Supplementary Note: Sequential side-chain replacements in an antibody Fv modelled against a Ubiquitin Mut7-C domain-containing protein from Rhodospirillales

Target, Ubiquitin Mut7-C domain-containing protein (possibly one domain of the full protein): MNLTVKLFASFAQYLPPEAKKQTMSVDVDEGVRVGQVLLQCGVPLDECRLVIINGITHTNPAFSLEMELFPGDTLAVLPKVH

Starting antibody Fv, heavy and light variable domains: VH: EVQLQESGPGLVKPSETLSLTCTVSGFSLSDHRVSWVRQPPGKGLEWLGVMLLLGVAFYNSVFKSRLTISKDNSKNQVSLKLSSVTAADTAVYYCARIDKKDRAFDYWGQGTLVTVSS VL: DIVLTQSPDSLAVSLGERATINCRASESLSIEGQSFLHWFQQKPGQPPKLLIYRASNRASGIPDRFSGSGSRTDFTLTISSLQAEDVAVYYCHQDFDLPWTFGGGTKVEIK

All structures and binding outcomes described here were computed; none was measured. Residues are numbered sequentially along each chain, not by an antibody scheme. Each variant was compared with the template, meaning the best design reached by that point.

The modelled site centred on target residues Pro61 to Glu66, a helical stretch presenting Ala62, Phe63, Leu65 and Glu66. Around it lay target Gly35, Gln36, Leu45 and Asp46, also helical, and the loop residues Thr59 and Asn60. In the starting design, heavy Arg33 formed a side-chain hydrogen bond to the backbone of target Ala62 and a salt bridge with target Glu66. Heavy Leu52, Leu53, Leu54, Val56 and Phe58, all in CDR-H2, covered the helical surfaces, and heavy Ile98 and Arg103 in CDR-H3 lay against target Phe63. From CDR-L3, light Asp95 made a backbone hydrogen bond to target Asn60, light Asp97 formed a salt bridge with target Arg49, light Leu98 touched target Pro61, and light Trp100 met target Ala62 and Phe63.

1. The first variant carried the heavy-chain replacement L52F, and its modelled interface deteriorated greatly. Heavy Leu52, in CDR-H2, had rested against target Ala62 and Glu66. The model could not place Phe52 reliably, so its new contacts are unknown. The larger aromatic ring may have been too bulky for the space that leucine filled. The template remained the starting design.

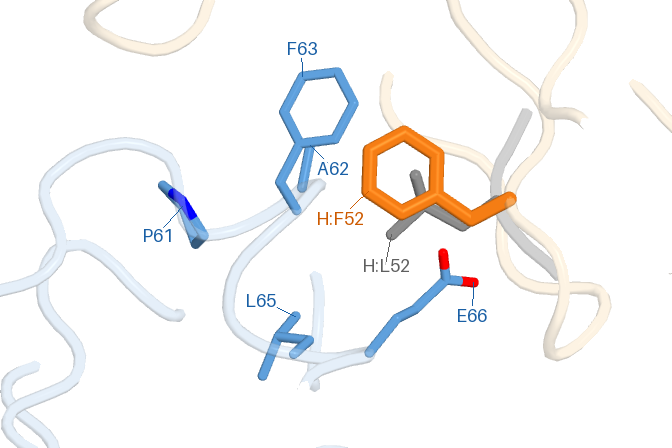
Close-up of heavy L52F, with the old side chain in gray, the new one in orange and target residues Pro61, Ala62, Phe63, Leu65 and Glu66 in blue. The close-ups each come from a single predicted structure, whose polar contacts are dashed; the description keeps to bonds found in a majority of the models.

2. Replacement I98L in the heavy chain was expected to reduce affinity, by a plain margin. Ile98, in CDR-H3, had packed against target Phe63; Leu98 held no lasting contact with the target. Elsewhere, heavy Arg33 gained a side-chain hydrogen bond to the backbone of target Phe63, but light Asp95 lost its packing on that same residue. Leucine is about as large and as greasy as isoleucine, so the different branching of the side chain may have mattered more than its polarity. The template was unchanged.

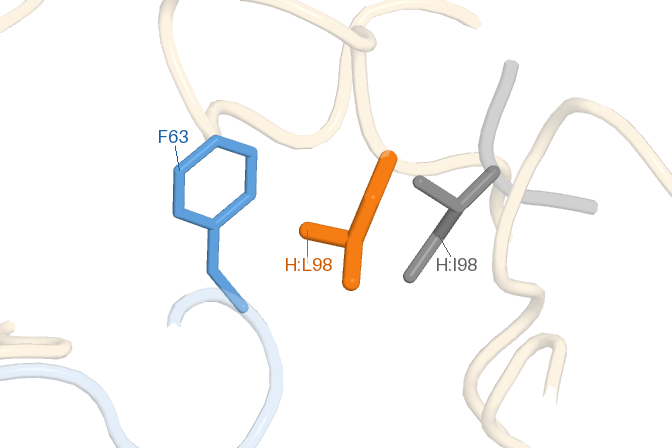
Close-up of heavy I98L beside target Phe63.

3. With the heavy-chain replacement R103E, computed binding went down by a large margin. Arg103, in CDR-H3, had lain across target Phe63, whereas Glu103 only grazed it. Light Leu98 also lost its contact with target Pro61, although heavy Phe58 gained one with target Leu45 and light Phe96 one with target Thr59. The replacement reversed the charge and shortened the side chain, and the loss of arginine's reach and positive charge probably contributed. The starting design stayed as the template.

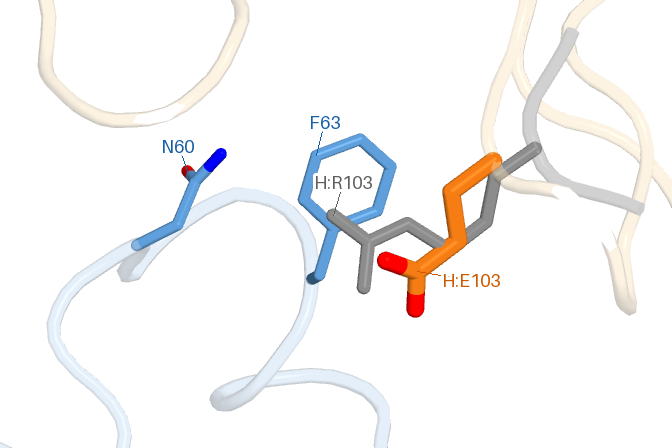
Close-up of heavy R103E, with target residues Asn60 and Phe63.

4. Two replacements were made together, heavy R103L and light F96Y, and the modelled interface deteriorated plainly. Heavy Leu103 still packed against target Phe63, as arginine had. Light Phe96, in CDR-L3, had sat at the margin of target Thr59 and Asn60, and Tyr96 did the same. The listed contacts therefore do not explain the decline, and this variant alone could not show which replacement caused it. Neither was carried forward.

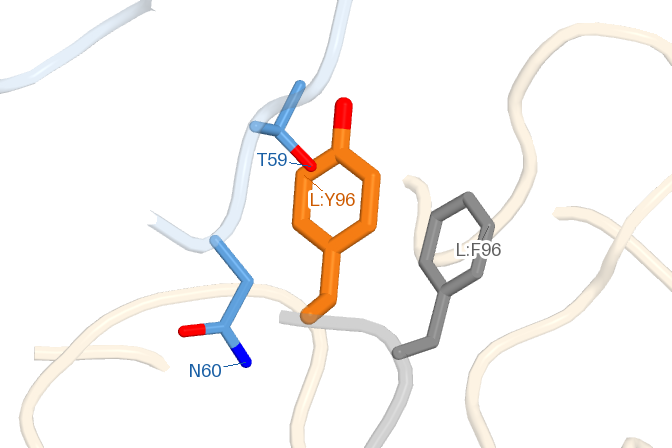
Close-up of light F96Y, with target residues Thr59 and Asn60.

5. Heavy-chain replacement L54R was expected to reduce affinity greatly. In CDR-H2, Leu54 had packed against target Gly35, Gln36 and Glu66, while its backbone formed a hydrogen bond to Glu66. No dependable position emerged for Arg54. A positive charge near target Glu66 might have seemed favourable, yet the longer, charged side chain was probably a poor substitute for compact, greasy leucine. The template kept Leu54.

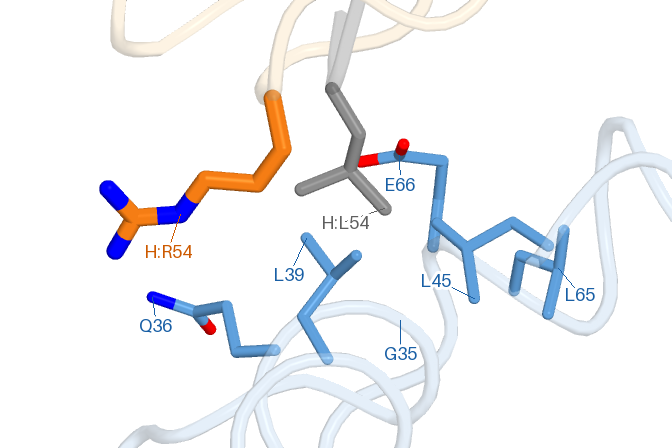
Close-up of heavy L54R, with target residues Gly35, Gln36, Leu39, Leu45, Leu65 and Glu66.

6. The same position then received L54Y, and computed binding again went down by a large margin. Leucine's packing on target Gly35, Gln36 and Glu66 was once more the arrangement at stake, and Tyr54 could not be positioned with confidence either. Tyrosine carries no charge, so charge alone cannot account for both losses at this position; size is the likelier common factor. The starting design continued as the template.

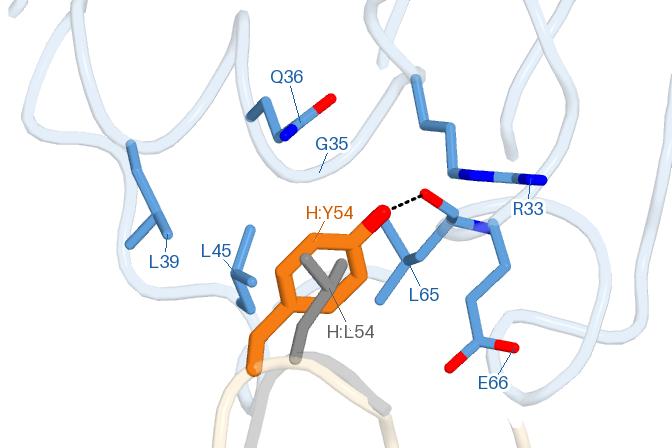
Close-up of heavy L54Y, with target residues Arg33, Gly35, Gln36, Leu39, Leu45, Leu65 and Glu66.

7. Replacement L52I in the heavy chain improved the modelled interface plainly. Leu52 had touched target Ala62 and Glu66; Ile52 kept both contacts and added one with target Leu65. Isoleucine preserves the size and greasiness of leucine while changing its shape, which may have let it fit more closely where the bulkier phenylalanine of the first variant had failed. L52I was carried forward, and the design containing it became the template.

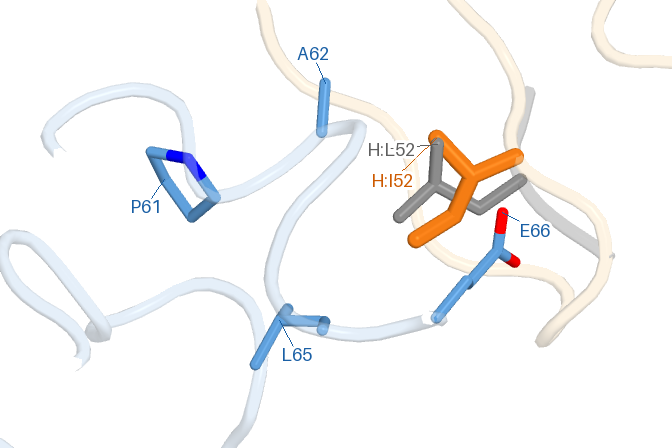
Close-up of heavy L52I, with target residues Pro61, Ala62, Leu65 and Glu66.

8. On this new template, the light-chain replacement L98R was expected to reduce affinity by a wide margin. Leu98, in CDR-L3, had packed on target Pro61. Arg98 retained that contact and added a side-chain hydrogen bond to the backbone of target Cys48, but the salt bridge between light Asp97 and target Arg49 disappeared. Placing a positive charge in a region that already held target Arg49 may have been unfavourable. The added hydrogen bond evidently did not compensate in the prediction, and Leu98 was retained.

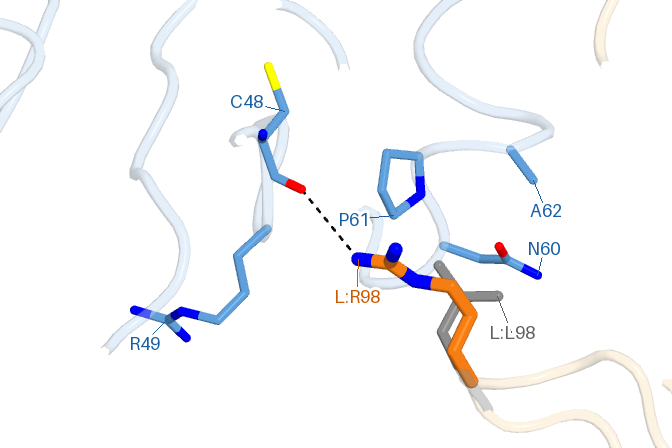
Close-up of light L98R, with target residues Cys48, Arg49, Asn60, Pro61 and Ala62.

9. Light-chain replacement F96Y, now made alone, left computed binding essentially unchanged. Phe96 had barely reached target Thr59 and Asn60, while Tyr96 formed a backbone hydrogen bond to Thr59. That bond came from the main chain, not from tyrosine's hydroxyl group. The two aromatic side chains are similar in size, which may be why the exchange mattered so little. The template kept Phe96.

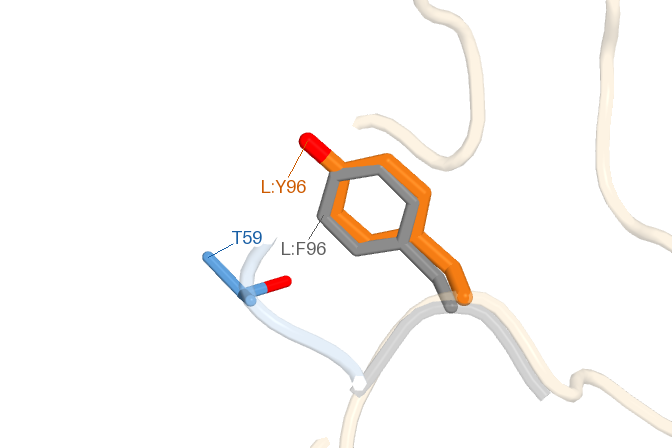
Close-up of light F96Y beside target Thr59.

10. With the heavy-chain replacement R33Y, the modelled interface improved plainly. Arg33, in CDR-H1, had combined a side-chain hydrogen bond to the backbone of target Ala62 with packing on target Phe63 and a salt bridge with target Glu66. Tyr33 gave up the salt bridge but kept the hydrogen bond, and it packed on Ala62, Phe63 and Glu66. Nearby, heavy Lys100 gained a side-chain hydrogen bond to the backbone of Glu66, though it also came close to the like-charged target Arg33. Light Trp100 lost its contact with Ala62. An aromatic side chain that can also form hydrogen bonds probably suited this mixed surface better than arginine. R33Y joined L52I in the template.

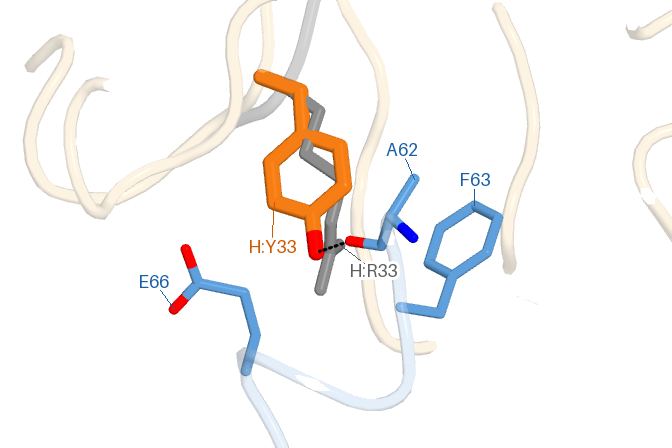
Close-up of heavy R33Y, with target residues Ala62, Phe63 and Glu66.

11. The next variant paired heavy R103L with light E32N, and computed binding went down by a large margin. Heavy Leu103 again packed on target Phe63, as arginine had. Light Glu32, in CDR-L1, had only skirted target Ile56; Asn32 formed a side-chain hydrogen bond to the backbone of target Thr57, and the neighbouring light Ile31 packed on Thr57. Against these gains, heavy Tyr33 lost both its hydrogen bond and its packing at target Ala62. That loss may have weighed heavily, but the pair does not reveal which replacement brought it about. The template was not altered.

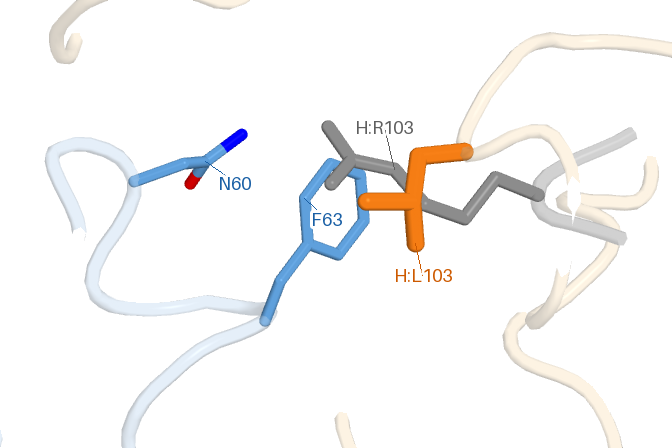
Close-up of heavy R103L, with target residues Asn60 and Phe63.

12. Heavy-chain replacements A57L and K100R were introduced together and were expected to reduce affinity, by a plain margin. Ala57, in CDR-H2, had lain at the edge of target Asp46, and Leu57 made no stable contact. In CDR-H3, Lys100 had held its side-chain hydrogen bond to the backbone of target Glu66; Arg100 merely brushed Phe63 and Glu66. New contacts from light Ile31, Glu32 and Phe96 to target Thr57, Ile56 and Thr59 did not offset the decline. Loss of the Lys100 hydrogen bond is a plausible contributor, although the separate effects remain unresolved. Both original residues stayed.

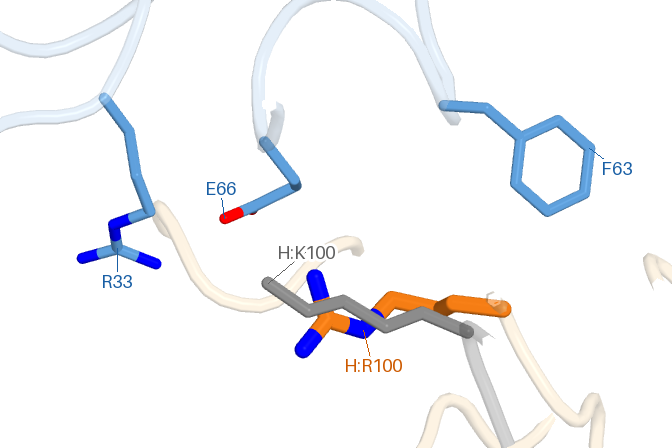
Close-up of heavy K100R, with target residues Arg33, Phe63 and Glu66.

13. Replacement R103I, made alone in the heavy chain, caused the modelled interface to deteriorate greatly. Arg103 had packed on target Phe63, but the position of Ile103 was too uncertain to interpret. Glutamate, leucine and isoleucine all lack arginine's positive charge and length, and every variant carrying one of them here had fallen below its template. Those features therefore probably matter, even though leucine was tested only alongside other replacements. Arg103 was kept.

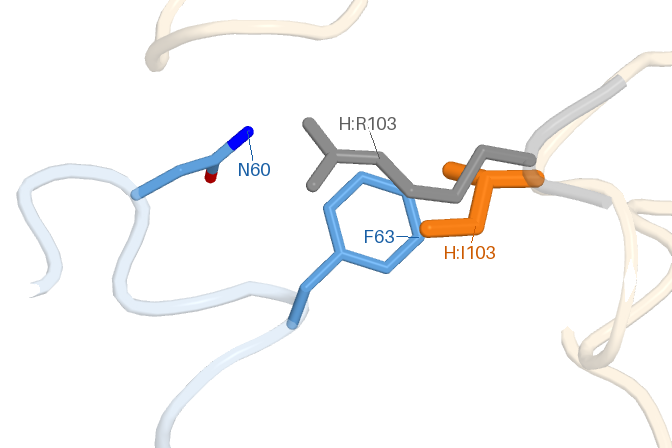
Close-up of heavy R103I, with the variant laid onto the earlier design's pose and target residues Asn60 and Phe63 shown.

14. Light-chain replacements D97Q and W100M, both in CDR-L3, were made together, and computed binding went up plainly. Asp97 had formed a salt bridge with target Arg49; Gln97 lost it and lay only at the fringe of target Thr59 and Asn60. Met100 preserved the packing that Trp100 had made on target Phe63. Heavy Phe58 gained packing on target Asp46, light Ile31 packed on target Thr57, and light Phe96 formed a backbone hydrogen bond to target Thr59. Methionine's slimmer, flexible side chain may have eased the fit around Phe63, but the two effects were not separated. Both replacements entered the template.

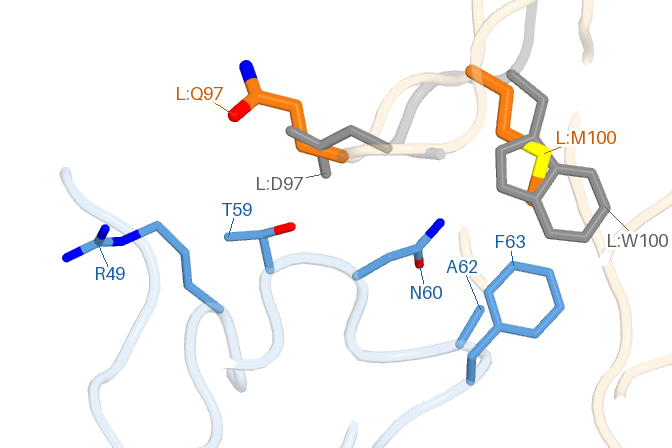
Close-up of light D97Q and W100M, with target residues Arg49, Thr59, Asn60, Ala62 and Phe63.

15. Heavy-chain replacement I98S produced no appreciable change in predicted affinity. Ile98 had packed on target Phe63, and Ser98, smaller and polar, kept no steady contact there. Heavy Lys100 gained packing on target Glu66, while light Ile31 exchanged its contact with target Thr57 for one with target Ile56. These shifts may have balanced the lost contact. The template retained Ile98.

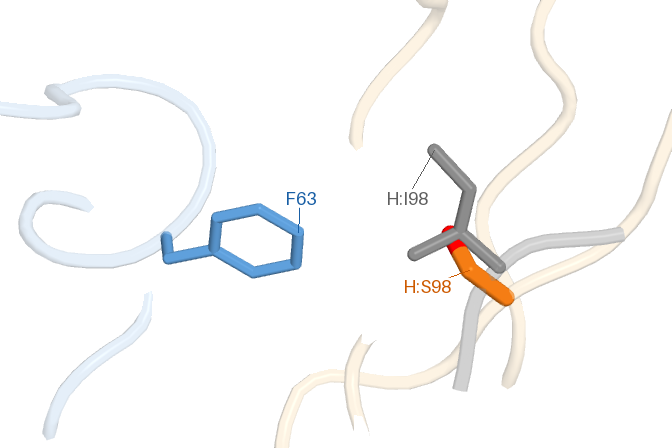
Close-up of heavy I98S beside target Phe63.

The best design overall was the template established with light D97Q and W100M, which also carried heavy L52I and R33Y. Its computed binding was far better than that of the starting design, and its predicted interface was confident.

Final antibody Fv, heavy and light variable domains: VH: EVQLQESGPGLVKPSETLSLTCTVSGFSLSDHYVSWVRQPPGKGLEWLGVMILLGVAFYNSVFKSRLTISKDNSKNQVSLKLSSVTAADTAVYYCARIDKKDRAFDYWGQGTLVTVSS VL: DIVLTQSPDSLAVSLGERATINCRASESLSIEGQSFLHWFQQKPGQPPKLLIYRASNRASGIPDRFSGSGSRTDFTLTISSLQAEDVAVYYCHQDFQLPMTFGGGTKVEIK

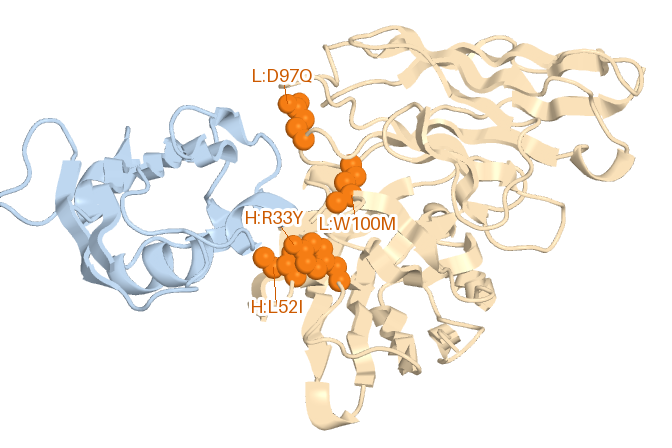
The whole final complex, with the target in pale blue, the binder in pale orange and the side chains that differ from the start as orange spheres.

For this target, the predictions favored a compact, greasy CDR-H2 surface against the helical residues. Heavy position 52 favored isoleucine over leucine and did poorly with phenylalanine. Heavy position 54 favored leucine, with arginine and tyrosine both strongly disfavored. Heavy Leu53, Val56 and Phe58 also contributed contacts in the final model, but they were never varied, so their individual importance is untested.

At heavy position 33, the predictions favored tyrosine, which joined packing on target Ala62, Phe63 and Glu66 to a hydrogen bond with the backbone of Ala62. Heavy position 103 favored arginine beside Phe63; contact with that ring alone was not enough, since leucine kept it and still accompanied losses. Heavy position 98 was less clear: leucine was unfavorable in the starting design, while serine was neutral in the final one. Heavy Lys100 is best retained provisionally, because arginine there was tried only together with A57L.

In the light chain, leucine at position 98 was favored beside target Pro61, and arginine was strongly disfavored. Position 96 accepted phenylalanine or tyrosine about equally. Glutamine at 97 with methionine at 100 was favored as a pair, which suggests that the salt bridge to target Arg49 was dispensable in that setting but does not show which change helped. Overall, the predictions advise against adding bulk at heavy 52 or 54, removing arginine at heavy 103, or placing a positive charge at light 98, and against assuming that an extra hydrogen bond or salt bridge will by itself improve binding.